Interviewer: What surface of the target does the binder cover?

Designer: Mostly β-strands, with some adjoining loops, on a DUF6314 domain-containing protein from Rhodobacterales. Every structure and binding outcome here is computed, not measured.

Interviewer: The target reads: MPQLNDFTGHWTLSRQILQANGPEGRFTGQAVFTPEGAGLRYHEAGQLVLAGEAAMRAERDYLWQAEGGQIVVRFEDGRDFHRFDPRLAEAAHWCDPDDYRVRYDFARWPDWSSEWRVTGPRKDYVMISRYTRG

The starting minibinder reads: MTEFERQLDELFPDLSPEQREKEIDLLEQHAEYYADEGAVFYHTNPDGITLRFTQKEVREYREQ

In silico complex, binder last:
């Protein structure tokens, strides 16, 4: 079971995006957790490719903090995103009109993954992200 | 004119309205694959011109 500080450092990130009725996507890049305030700043950057299209570079940030046995994840501007207990490793987030649900997998730590399932009027996809050290 | 709109004009100077909308649909498709609005994307055309955009900027453009 990882604690917050176990995420600190550099990760190779590989991601698959599987749509119900659309093209498959892939992202390859890096993720890094660095100390910031009472928690960690998560930063990812890499190349996003939808099947048959040119690659686009993409990046994003989150803020991760430990609170009462949970890990709280916030957007860069401080708005709440989701929170999870590492022992249960599940969470949900409502972003009107879309429903976001995540399951983390820490069974093979330090290798870990997340699976996001996103559904809404114009969205129906699964995003699987795999992290390895370095 | 927003910075996003200025960059669009630089990126797609010679496309028909229909072709331009198809390219913008592609940018939007990429932007919608992240779990949040905070992702930043960079698209570089064959002439070396780079558009920096976010999901929010594409959505706001579409709502005008």

Binder Gly38, in a loop, grazes target Glu59 and Arg60. Is p.Gly38Trp predicted to be harmful or helpful?

Designer: Roughly neutral, so the baseline, our best design so far, stays. Tryptophan only brushes target Asp77 and Arg79, apparently finding no pocket.

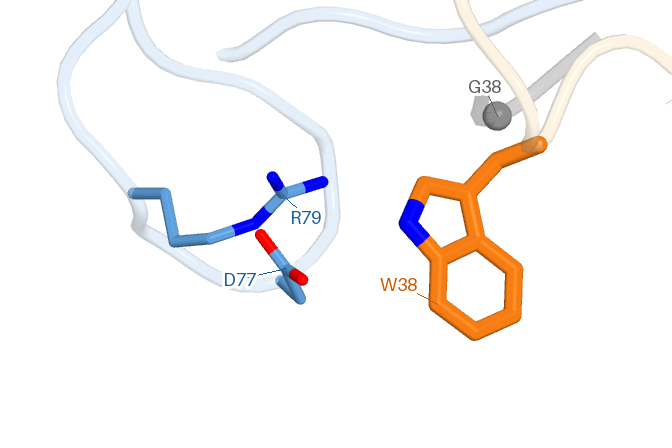
Binder p.Gly38Trp near target Asp77 and Arg79, with old side chains gray, new ones orange and target residues blue. Each close-up shows one of several predicted models, with close polar atoms joined by dashes; the text follows the consensus of the predictions, so the two can differ.

Interviewer: Binder Phe12 has no lasting target contact. Does p.Phe12Tyr do anything to predicted binding?

Designer: Yes, it strengthens it, and this mutant becomes the baseline. Tyrosine makes no lasting contact either. Binder Tyr34 gains hydrogen bonds to target Arg15 and Glu44, but any link is unclear.

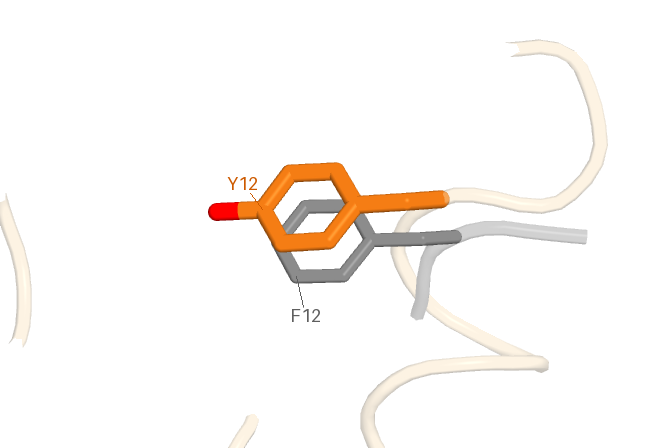
Binder p.Phe12Tyr, with no target residue close enough to draw.

Interviewer: In the binder's second helix, His30 lies against target Leu48, Leu50 and Met56. Binder Tyr33 touches target Ile17, Leu50 and Tyr125 and hydrogen-bonds to Gln19. Is p.His30Phe + p.Tyr33Phe expected to bind more tightly or more loosely?

Designer: More tightly, and both mutations are kept. Phe30 adds target Ala54 and Ala55, while Phe33 loses the Gln19 hydrogen bond but reaches Leu48. Nonpolar rings probably suit this greasy patch, though neither earns the credit alone.

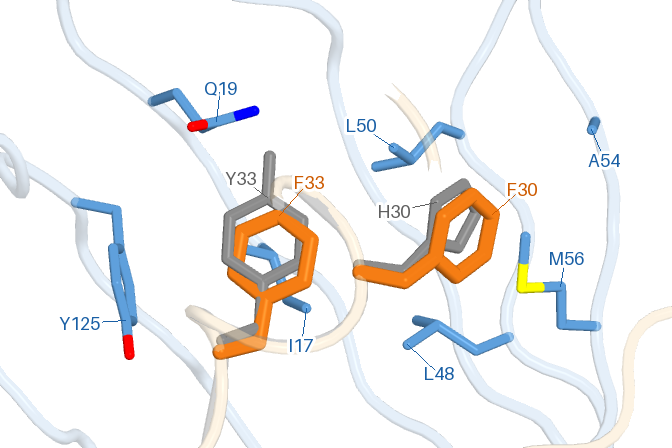
Binder p.His30Phe + p.Tyr33Phe among target Ile17, Leu48, Leu50, Met56 and Tyr125.

Interviewer: Binder Ala39, in the loop after that helix, rests on target Arg60. Does p.Ala39Glu weaken or strengthen the modelled association?

Designer: It weakens it greatly, despite a salt bridge to target Arg60 and a hydrogen bond to Tyr62. Crowding a second carboxylate beside binder Asp36 may cost more than those bonds repay.

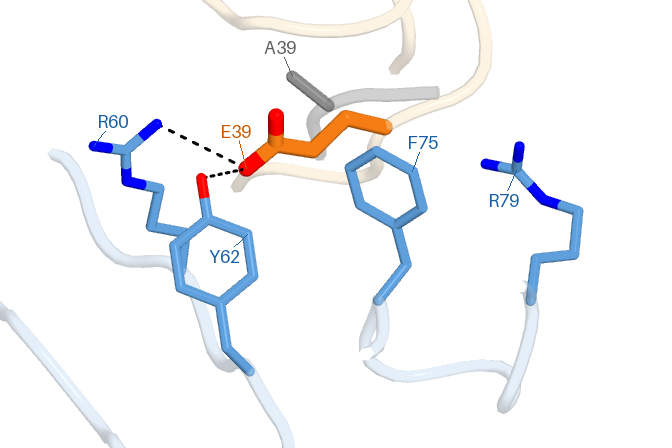
Binder p.Ala39Glu near target Arg60, Tyr62 and Phe75, with the old binder laid onto the new pose.

Interviewer: On the binder's first strand, Tyr42 touches target Arg57 and Glu59, and His43 touches Met56. Does p.Tyr42Glu + p.His43Met enhance predicted binding?

Designer: No, it's about the same. Methionine still meets target Met56. Glutamate sits near the like-charged Glu59 but keeps the backbone bond to Arg57, which may matter more.

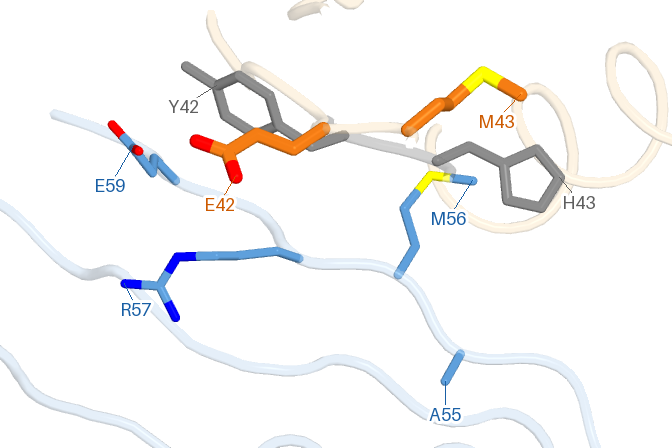
Binder p.Tyr42Glu + p.His43Met beside target Met56, Arg57 and Glu59.

Interviewer: Binder Phe30 covers the patch around target Leu48, and Tyr42 lies along Arg57 and Glu59. Is p.Phe30Met + p.Tyr42Phe harmful or helpful in the model?

Designer: Neither. Both retain their contacts, and methionine adds target Val49. Hydrophobic bulk seems sufficient at binder position 30.

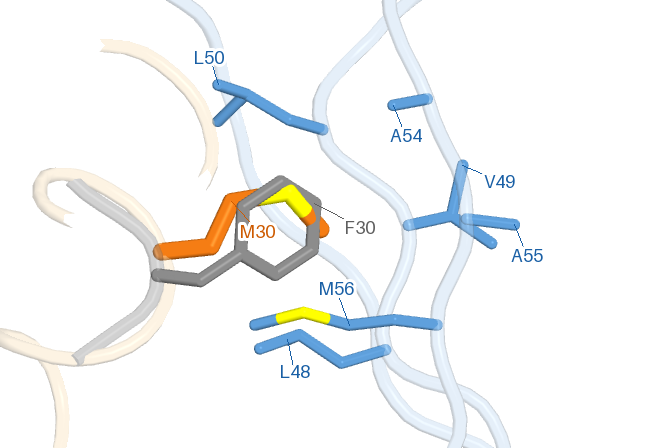
Binder p.Phe30Met against target Leu48, Val49, Leu50 and Met56.

Interviewer: Binder Ala35 nestles against target Phe75, Phe81 and Tyr100. Does p.Ala35Leu affect predicted binding?

Designer: Yes, it weakens it. Leucine also reaches target His93 and Cys95, but binder Glu28 and Glu32 lose salt bridges to target Arg122. The extra bulk may nudge the binder out of position.

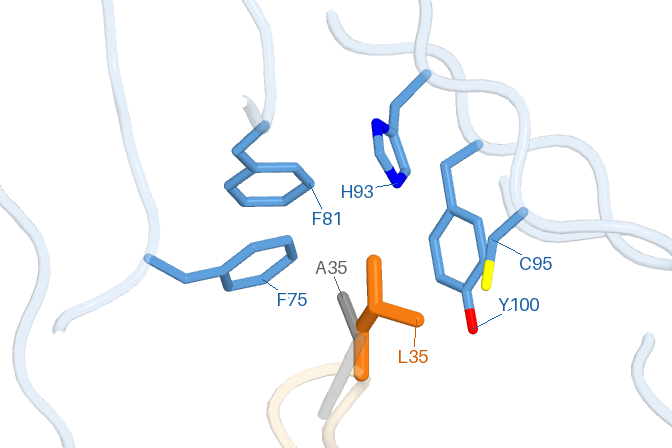
Binder p.Ala35Leu among target Phe75, Phe81, His93, Cys95 and Tyr100.

Interviewer: Binder Leu26 touches target Glu53 and Met56, while binder Asp36 forms salt bridges with target Arg60 and Arg79. Should p.Leu26Asn + p.Asp36Val bind more tightly or more loosely?

Designer: More loosely, by prediction. Asparagine loses target Met56, and valine trades the salt bridges for contact with Phe81 and Tyr100. Either loss could be responsible.

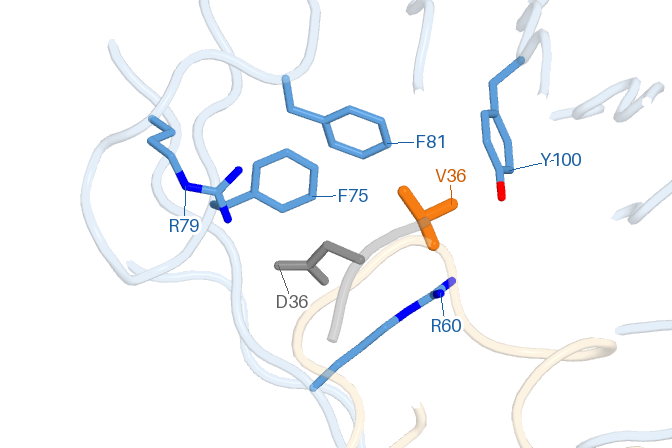
Binder p.Asp36Val near target Arg60, Phe75, Arg79, Phe81 and Tyr100.

Interviewer: Binder Asp36 still pairs with those arginines, and Gln55, in the third helix, has no steady target contact. Does p.Asp36Asn + p.Gln55Lys weaken or strengthen the computed association?

Designer: It strengthens it, giving a new baseline. Asn36 hydrogen-bonds to target Arg60, Tyr62, Glu76 and the Asp61 backbone. An amide both donates and accepts, which plausibly suits these mixed charges. Lys55 merely approaches the like-charged target Lys123, but the two effects aren't separated.

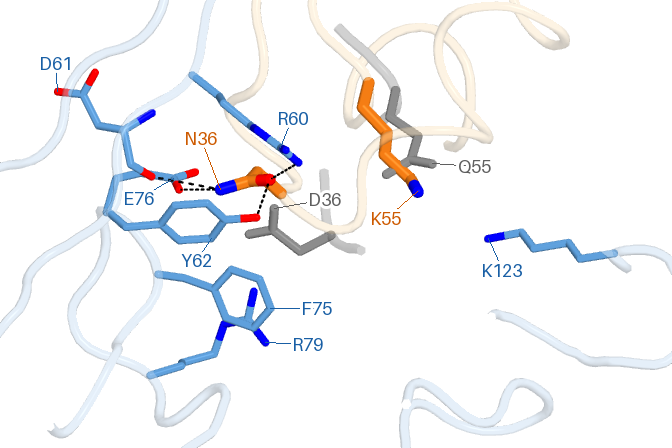
Binder p.Asp36Asn + p.Gln55Lys with target Arg60, Asp61, Tyr62, Glu76 and Lys123.

Interviewer: Binder Phe41 sits on target Ala58. Does p.Phe41His enhance predicted binding?

Designer: No, it reduces it sharply. Histidine only skims target Arg57 and Ala58, and binder Asn36 loses its bond to target Tyr62. A smaller, polar ring probably covers this spot poorly.

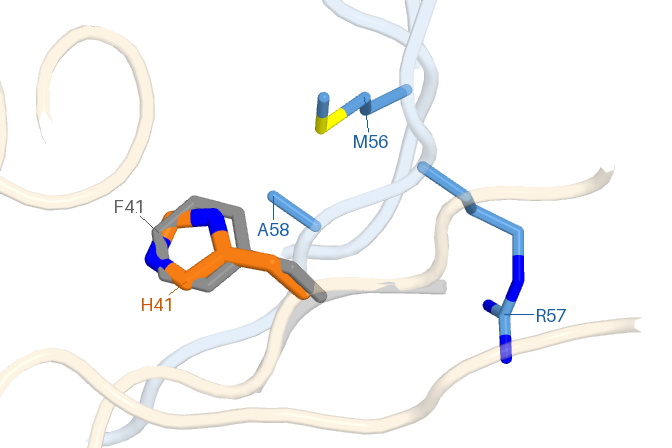
Binder p.Phe41His beside target Met56, Arg57 and Ala58.

Interviewer: Binder Glu32 forms a salt bridge and a backbone bond with target Lys123, and Tyr42 leans on Arg57. Is p.Glu32Ser + p.Tyr42Glu predicted to harm or help?

Designer: Neither. The side-chain contacts go but both positions keep their backbone hydrogen bonds, suggesting these side chains are dispensable.

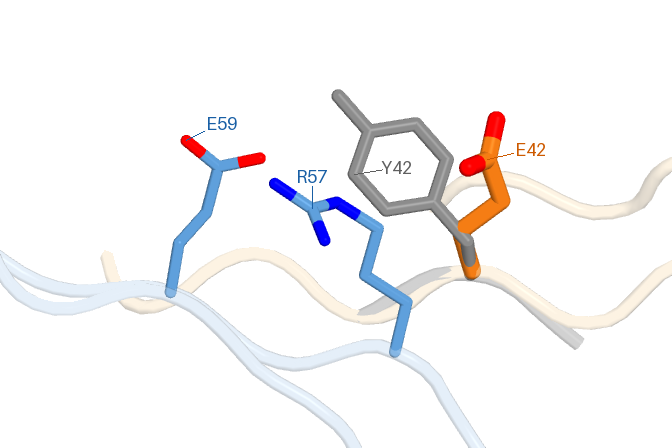
Binder p.Tyr42Glu beside target Arg57 and Glu59.

Interviewer: Binder Phe33 contacts target Ile17, Gln19, Leu50 and Tyr125, and Phe41 covers Ala58. Does p.Phe33Met + p.Phe41Tyr change modelled binding?

Designer: Yes, it's much weaker. Methionine gains target Leu48 but stops packing against Gln19 and Tyr125, while tyrosine stays on Ala58. Lost packing or a poorly accommodated hydroxyl could explain it.

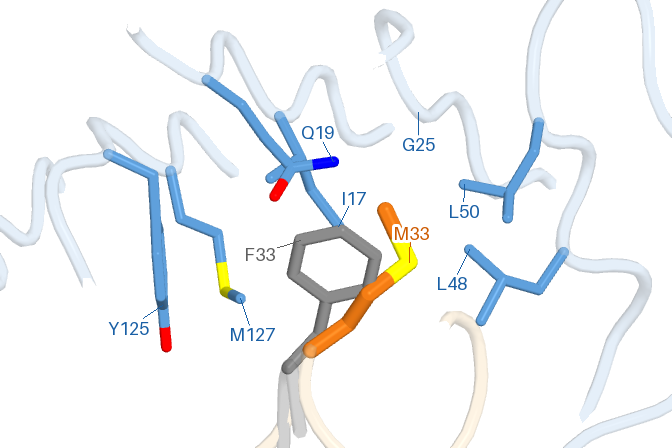
Binder p.Phe33Met among target Ile17, Gln19, Leu48, Leu50 and Tyr125.

Interviewer: With binder Glu32 on target Lys123 and Phe33 on those same four residues, is p.Glu32Ser + p.Phe33Leu expected to bind more tightly or more loosely?

Designer: About as well. Serine keeps the backbone bond and leucine keeps all four neighbors, so binder position 33 apparently needs no ring.

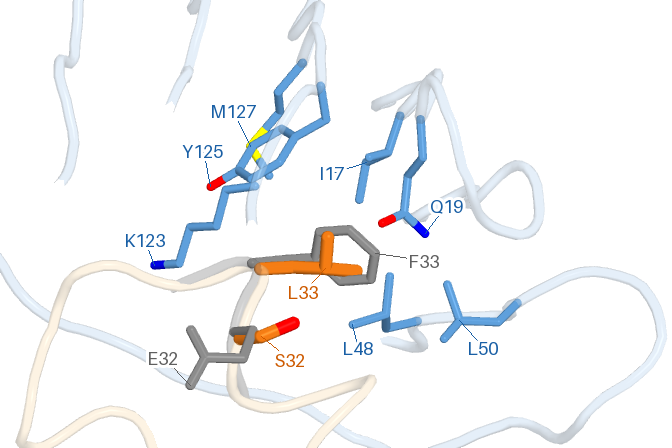
Binder p.Glu32Ser + p.Phe33Leu with target Ile17, Gln19, Leu50, Lys123 and Tyr125.

Interviewer: Binder Tyr34 lies on target Leu48, Ala58 and Arg60, and Val40 pairs backbones with target Glu59. Does p.Tyr34Arg + p.Val40Arg weaken or strengthen the predicted association?

Designer: It weakens it severely. Arg40 forms salt bridges with target Glu59, Asp61 and Glu76, and Arg34 with Glu44. But Arg34 gives up Leu48 and Ala58 and sits near target Arg15 and Arg60. Repulsion and lost packing may dominate, though neither mutation appears alone.

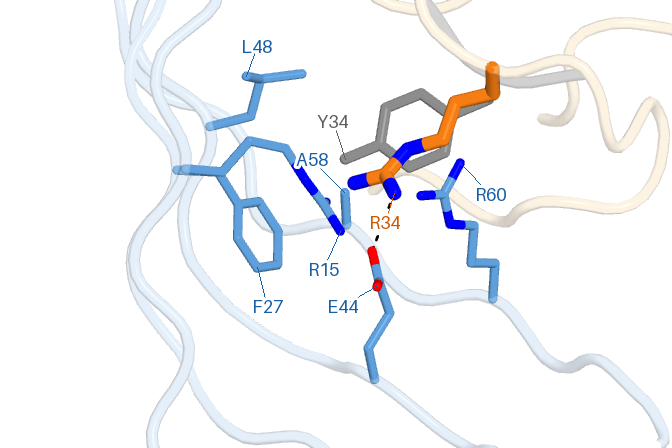
Binder p.Tyr34Arg near target Arg15, Glu44, Leu48, Ala58 and Arg60.

Interviewer: Binder Lys22, in the second helix, has no lasting target contact. Does p.Lys22Arg enhance computed binding?

Designer: No, it's essentially unaltered. Arginine keeps the charge and also stays clear of the target.

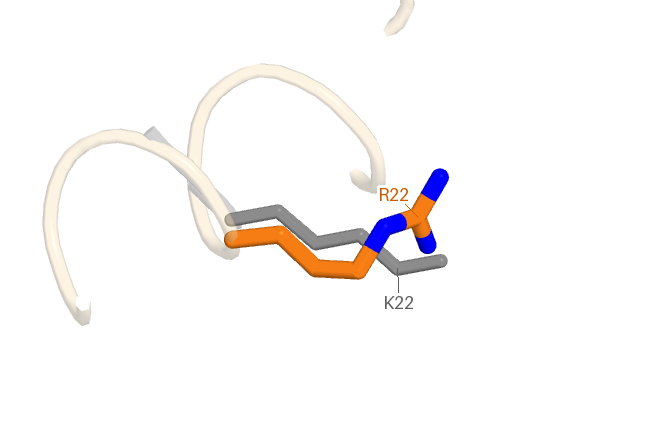
Binder p.Lys22Arg, with no target residue close enough to draw.

Interviewer: Binder Glu37 grazes target Glu76 and Arg79. Is p.Glu37His harmful or helpful in the model?

Designer: Roughly neutral. Histidine just brushes target Glu76, so this loop position seems peripheral.

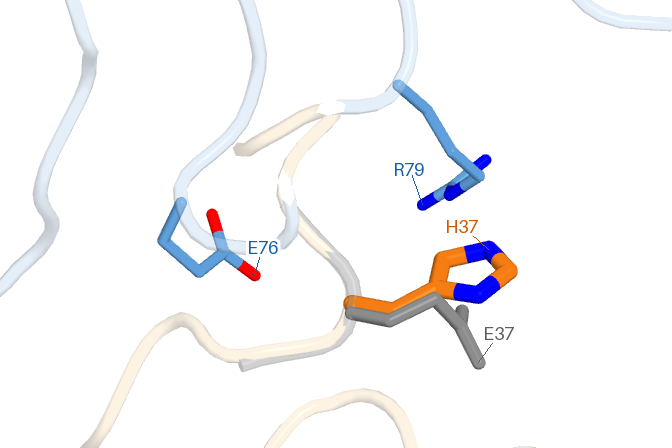
Binder p.Glu37His near target Glu76 and Arg79.

Interviewer: Binder Phe30 covers target Leu48, Leu50, Ala54, Ala55 and Met56, and Glu32 pairs with Lys123. Does p.Phe30Tyr + p.Glu32Asp do anything to predicted binding?

Designer: Not really. Tyrosine hydrogen-bonds to the backbone of target Leu50 and Ala54, while aspartate keeps only the backbone bond to Lys123. Both changes may be minor, or they may cancel.

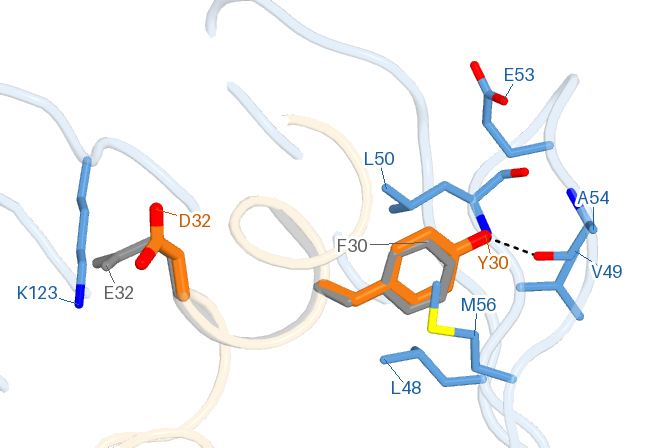
Binder p.Phe30Tyr + p.Glu32Asp with target Leu48, Leu50, Ala54, Met56 and Lys123.

Interviewer: Which design comes out best?

Designer: The one carrying p.Phe12Tyr + p.His30Phe + p.Tyr33Phe + p.Asp36Asn + p.Gln55Lys. It is predicted to bind far better than the start, with a confidently modelled interface.

Its sequence is: MTEFERQLDELYPDLSPEQREKEIDLLEQFAEFYANEGAVFYHTNPDGITLRFTKKEVREYREQ

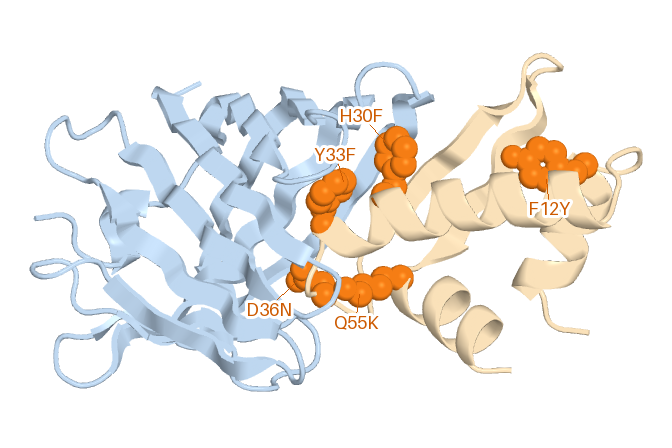
The final complex, with the target pale blue, the binder pale orange and side chains that differ from the start as orange spheres.

Interviewer: So what does this target want from a binder?

Designer: The predictions favor large, mostly nonpolar side chains at binder positions 30 and 33, over target Ile17, Leu48, Leu50 and Met56. In the binder's loop, they favor keeping Tyr34, small residues at 35 and 39, and asparagine at 36 among target Arg60, Tyr62 and Glu76. The binder's first strand pairs through its backbone with target Arg57 and Glu59, with Phe41 covering Ala58. Binder positions 22, 32, 37, 38 and 42 tolerate the changes tried.

The predictions argue against a polar ring at binder position 41, extra bulk at 35, and new charges in the close-fitting parts of the loop, even where salt bridges form.